A minibinder against Picosynechococcus flavodoxin

Our target was flavodoxin from Picosynechococcus sp., a small electron-transfer protein. The site was an acidic patch of loops and helices with exposed aromatic side chains.

The target sequence: SKIGLFFGTQTGNTEELAQAIQAAFGGSDIVELFDVAEVDIEALRDFDQLIIGCPTWNVGELQSDWEALYDDLDDVDFSGKTIAYFGAGDQVGYADNFQDAMGVLEEKITSLGGKTVGQWPTAGYDHSESKAERDGKFVGLAIDEDNQPELTAERIQAWVAQLKPAFGL

The starting binder, 63 residues long: QDRLAKGFTEEFLLRRLEYLKGKLSEEELRKIVEEFRKLKMFKERRAFMYALYDKYKKYFKFH

Nothing here was measured; the structures and binding outcomes are all computed predictions.

At the start, the binder's first helix and the loop before it lay against target E61, S64, E67 and A68. Its third helix faced target Q10, W57 and D65, and its C-terminal tail reached the loops around target N58 and Y94. Each mutant was made from the running best, initially this design.

We checked Y53V+K61F in silico, and it looked like a downgrade. Binder Y53, in the third helix, had rested against target W57 and hydrogen-bonded to S64, while K61 in the tail had formed a salt bridge with target D146. Neither new side chain could supply those polar interactions, but the mutant could not be placed reliably, so the cause remained uncertain.

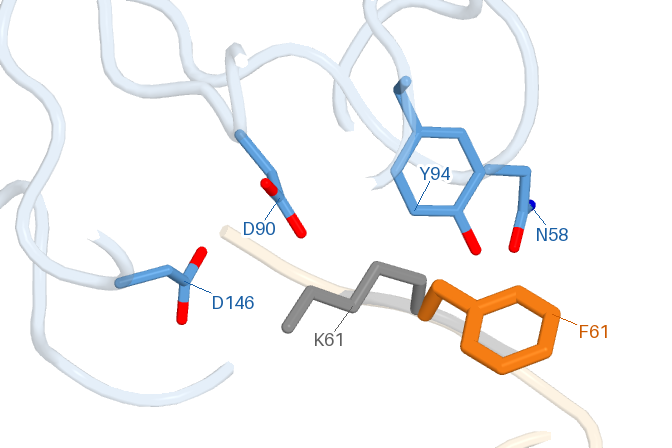
K61F near target N58, D90, Y94 and D146, with the old side chain gray, the new one orange and target residues blue. Here and below, any dashes link polar atoms that lie close in one sampled model; the discussion ignores those that don't recur across predictions.

We evaluated K57R+F62L, and this binder was predicted to bind more strongly than the running best. Position 57, in the third helix, made no lasting contact before or after. In the tail, leucine kept phenylalanine's contact with target W57 but lost T11, while binder Y50 settled against target W57 and D65. Perhaps leucine fitted the tryptophan better, though neither mutation was isolated. Both were carried forward.

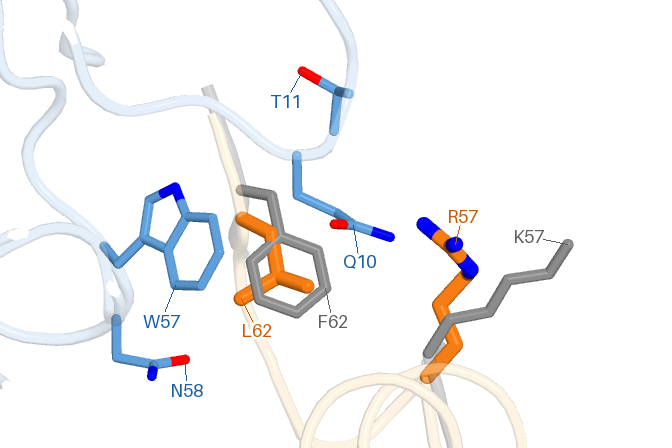
K57R+F62L with target Q10, T11, W57 and N58.

In simulations of the complex, the F12M variant was predicted to bind more favorably than the running best. In the first helix, phenylalanine had touched target S64 and E67; methionine lay against E67 and A68. Binder R16 also gained hydrogen bonds to target S64 and the L62 backbone, suggesting that a flexible side chain let the helix seat more comfortably. We kept F12M.

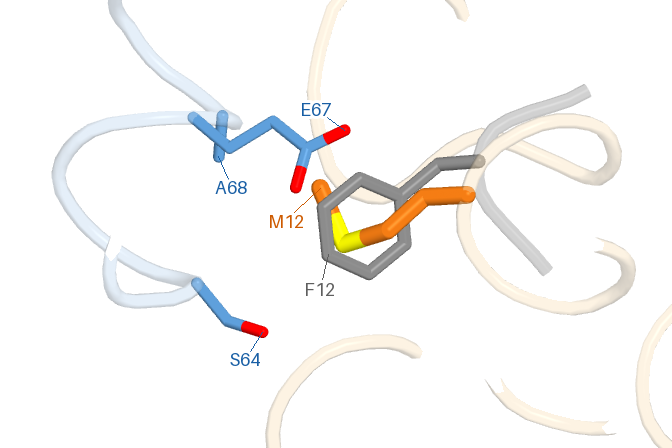
F12M with target S64, E67 and A68.

Checked in silico, F8S+R46K looked like a large downgrade. Binder F8, in the opening loop, had covered target S64 and A68, whereas serine only grazed A68 and D71. In the third helix, lysine exchanged arginine's salt bridge with target D65 for a hydrogen bond to the A37 backbone. Either the lost cover or the lost charge pairing could have been responsible.

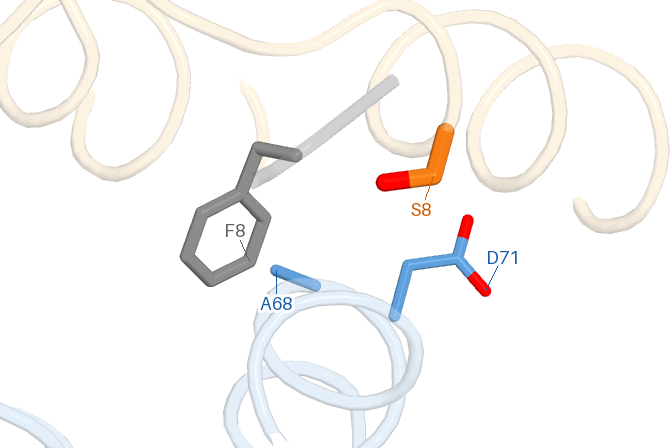
F8S with target A68 and D71, the old binder laid onto the new pose.

We evaluated Y50N+H63Y, and it was predicted to bind about as strongly as the running best. Binder Y50 had contacted target Q10, W57 and S64 and hydrogen-bonded to Q63 and D65; asparagine merely brushed Q10. At the tail's tip, tyrosine kept histidine's contacts with target A88 and G89, reached P55 and hydrogen-bonded to D146. Gains may have offset losses, and we kept neither mutation.

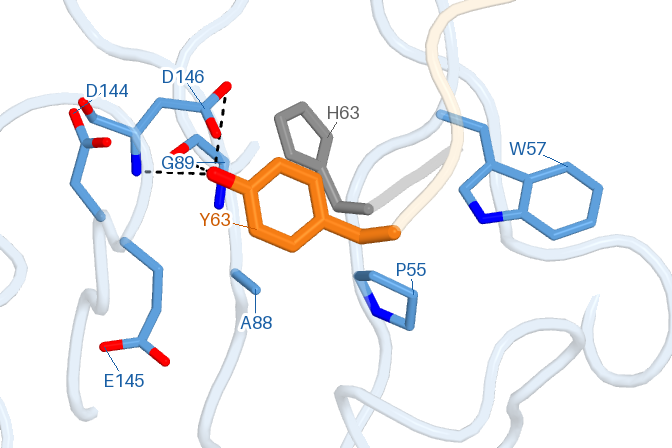
H63Y with target P55, W57, A88, G89 and D146.

In simulations, the M12F+R57K variant was predicted to bind less favorably than the running best. The restored phenylalanine touched target S64 in place of A68, and binder R16 lost its hydrogen bonds to target L62 and S64. Position 57 gave up only a faint touch on target T11. This agreed with the earlier preference for methionine, but said little about arginine versus lysine.

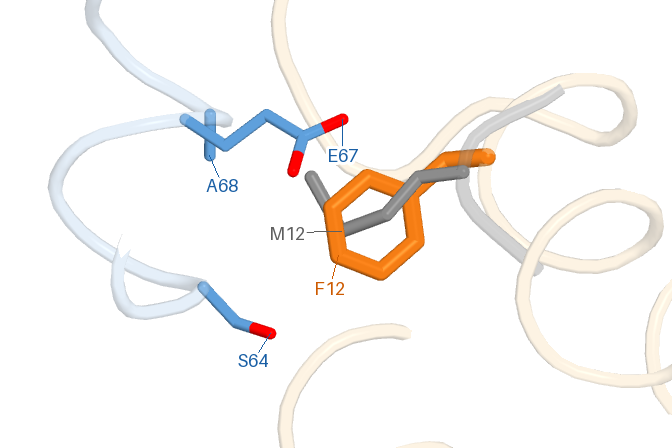
M12F with target S64, E67 and A68.

We checked R15N+R16V in silico, and it looked like a severe downgrade. Both first-helix arginines had formed salt bridges with target E67, and R16 also with E61. No trustworthy complex emerged for the mutant. Asparagine and valine both favor helices less than arginine does, so a disturbed helix was as plausible a cause as the lost charge.

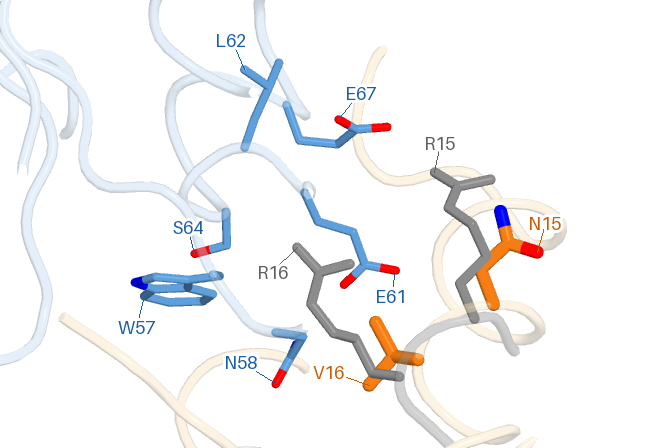
R15N+R16V with target E61, L62, S64 and E67.

On evaluation, F8V+Y53Q was expected to bind about as strongly as the running best. Valine at position 8 left target S64 and scarcely reached A68. Glutamine at 53 lost tyrosine's hydrogen bond to target S64, but made one to Q10 and stayed against W57. Apparently neither aromatic ring was indispensable, though the running best stood.

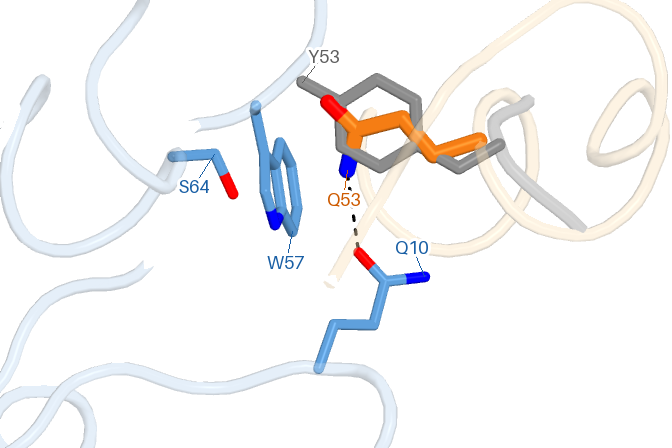
Y53Q with target Q10, W57 and S64.

In the simulated complex, L62D+H63V was computed to bind about as favorably as the running best. Aspartate traded leucine's contact with target W57 for a hydrogen bond to T11. Valine left histidine's place by target A88, G89 and D90 for Q10, P55 and W57, and binder F60 also met that tryptophan. The tail seemed to have found another way to cover it. We kept neither mutation.

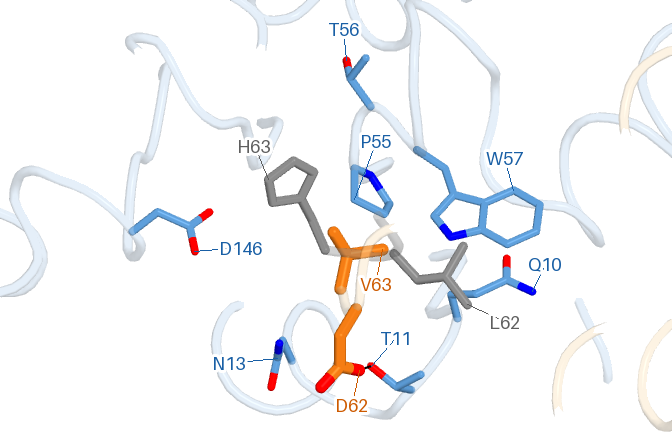
L62D+H63V with target Q10, T11, P55 and W57.

Checked in silico, R46N+Y50Q looked like a downgrade. Asparagine at 46 hydrogen-bonded to target Q10 and D65 but, being neutral, could not reproduce arginine's salt bridge. Glutamine at 50 reduced tyrosine's broad footprint to a graze of target Q10. Since a similar loss at 50 had been tolerated in another pairing, suspicion fell on position 46, without proof.

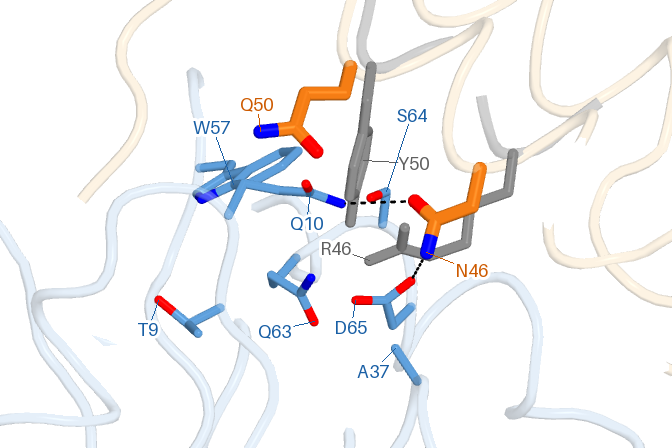
R46N+Y50Q with target Q10, W57, Q63, S64 and D65.

We evaluated R3Y+K61N, and it was predicted to bind slightly more weakly than the running best. Position 3, in the opening loop, had no stable contact either way. Asparagine at 61 preserved the backbone hydrogen bonds to target N58 and the contact with Y94, but lost lysine's salt bridges to D90 and D146. That suggested a modest benefit from positive charge there.

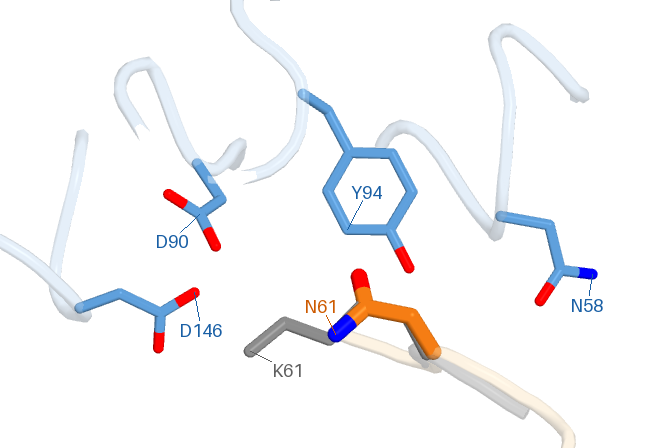
K61N with target N58, D90, Y94 and D146.

In simulations, the R16I variant was predicted to bind about as favorably as the running best. Arginine had paired with target E61 and E67 and hydrogen-bonded to L62 and S64, while isoleucine made no persistent contact. Exposed salt bridges often contribute little because water competes for the charges, which may have applied here. R16 stayed in the design.

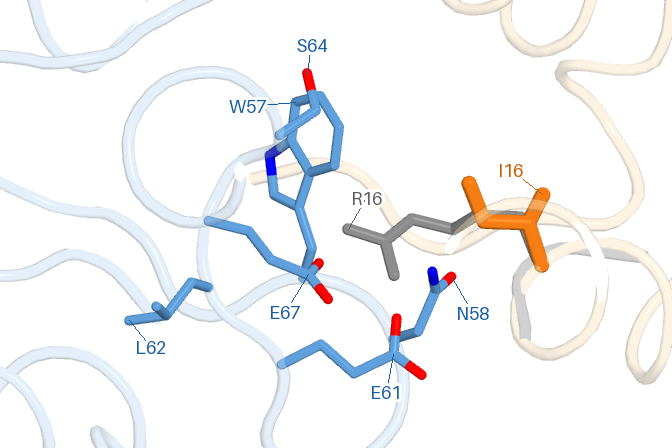
R16I with target E61, L62, S64 and E67.

We checked Y50S+H63P in silico, and it looked like an upgrade. Serine replaced tyrosine's wide contacts with side-chain and backbone hydrogen bonds to target Q10. Proline gave up the hydrogen bonds at position 63 and nestled against target T56, W57, A88 and G89. Binder R3 also gained a salt bridge with target D40. A small polar residue and a more rigid tip may have eased the fit, but their effects could not be separated. Both were carried forward.

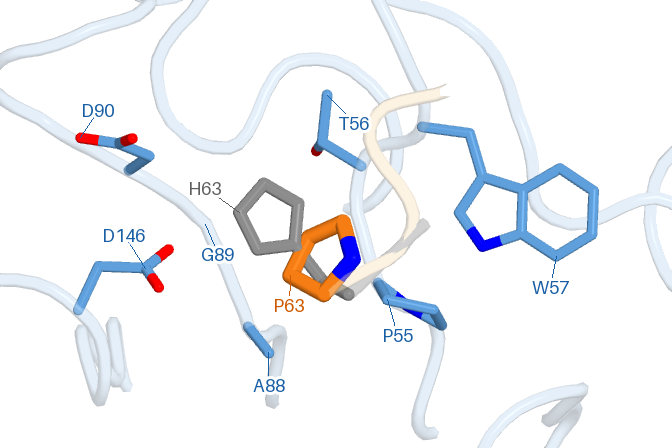
H63P with target T56, W57, A88 and G89.

On evaluation, R46M was predicted to bind far more weakly than the running best. Methionine retained the contact with target A37 but lost the salt bridge to D65. This lone mutation isolated the value of arginine, probably as a long, charged hydrogen-bond donor on an acidic surface. The bridge itself may not explain everything, since the R16I mutant had lost it without penalty.

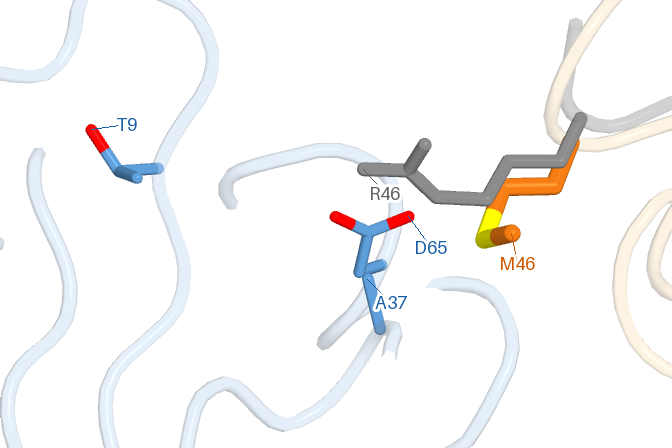
R46M with target T9, A37 and D65.

In the simulated complex, R15Y+R16D was computed to bind about as favorably as the running best. The arginines' salt bridges to target E61 and E67 disappeared. Tyrosine leaned on E61 and hydrogen-bonded to it, perhaps offsetting the like charge that aspartate brought nearby. Lost charge alone therefore seemed a poor explanation for R15N+R16V. The running best was unchanged.

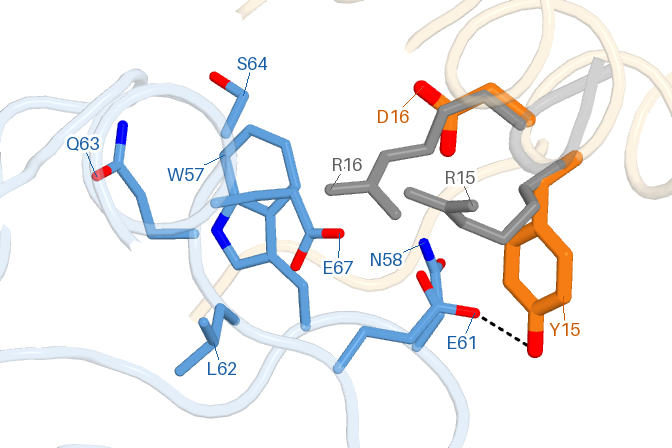
R15Y+R16D with target E61, L62, S64 and E67.

Checked in silico, F60V looked like a large downgrade. Both residues at this tail position only skimmed target N58, so their direct contacts did not explain the result. Elsewhere, binder Y53 lost contact with target Q10 and S64, and binder R3 parted from target D40. Possibly the phenylalanine had been supporting the binder's own shape.

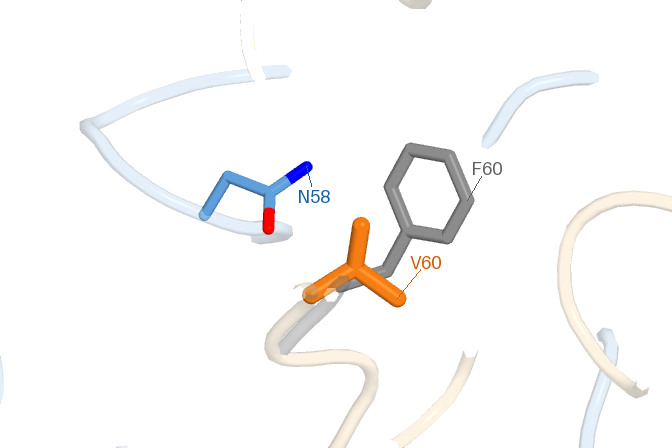
F60V with target N58.

We evaluated F60N+L62Y, and it was predicted to bind far more weakly than the running best. Binder L62 had rested on target W57, with F60 just reaching N58, but the mutant's placement was too uncertain to read new contacts. The result fitted a structural role for F60, although the bulkier tyrosine could also have contributed.

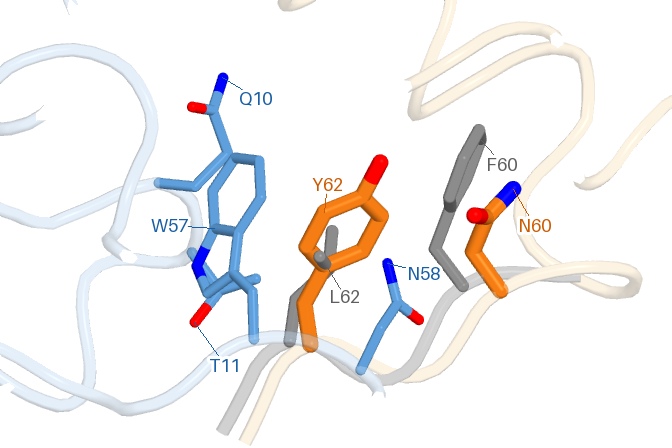
F60N+L62Y with target Q10, T11, W57 and N58.

In simulations, the S50R variant was predicted to bind about as favorably as the running best. Arginine kept serine's hydrogen bonds to target Q10, added others to the T9 and Q10 backbones, and formed a salt bridge with D65. The cost of ordering and desolvating a long side chain may have cancelled these gains, and serine stayed.

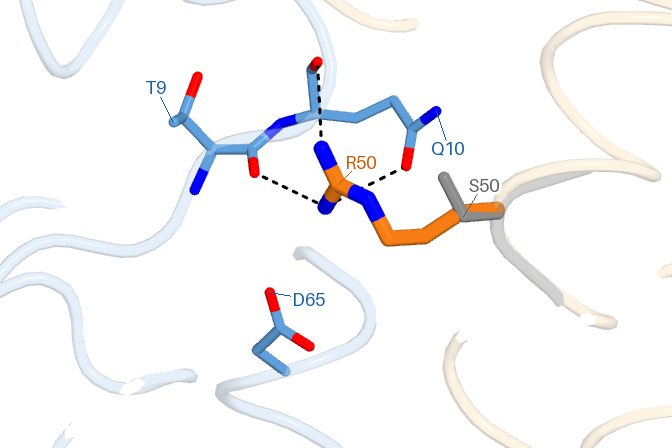
S50R with target T9, Q10 and D65.

The overall best carried F12M+Y50S+K57R+F62L+H63P. It was predicted to bind far better than the start, with a confidently modelled interface.

Its sequence: QDRLAKGFTEEMLLRRLEYLKGKLSEEELRKIVEEFRKLKMFKERRAFMSALYDKYRKYFKLP

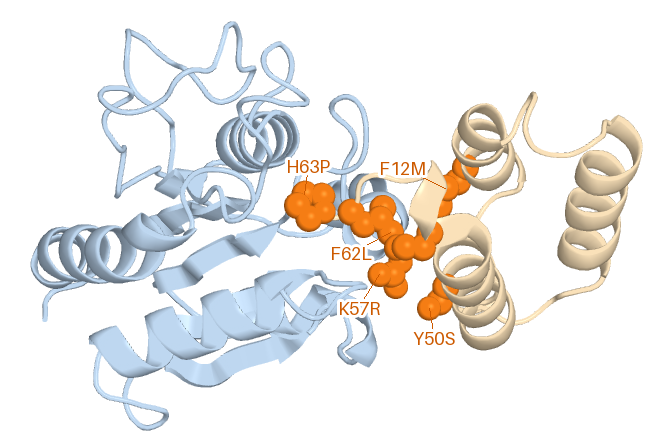
The whole final complex, with the target pale blue, the binder pale orange and side chains that differ from the start as orange spheres.

So what did this target want? On the binder's helices, the predictions most clearly favored arginine at 46, facing target A37 and D65, and flexible methionine at 12, beside target E67. Serine or arginine served at 50, hydrogen-bonding to target Q10, and tyrosine or glutamine at 53, against target W57. In the tail they favored phenylalanine at 60 and, on the evidence of paired mutations, lysine at 61 near target D90 and D146, with compact, nonpolar leucine and proline at 62 and 63 around target W57.

The predictions argued against replacing binder R46 or F60, and against the pairs Y53V+K61F and R15N+R16V, although positions 15 and 16 accepted other residues. Even on this acidic surface, they rewarded positive charge only in particular places, and a residue's wealth of contacts was a poor guide to its importance.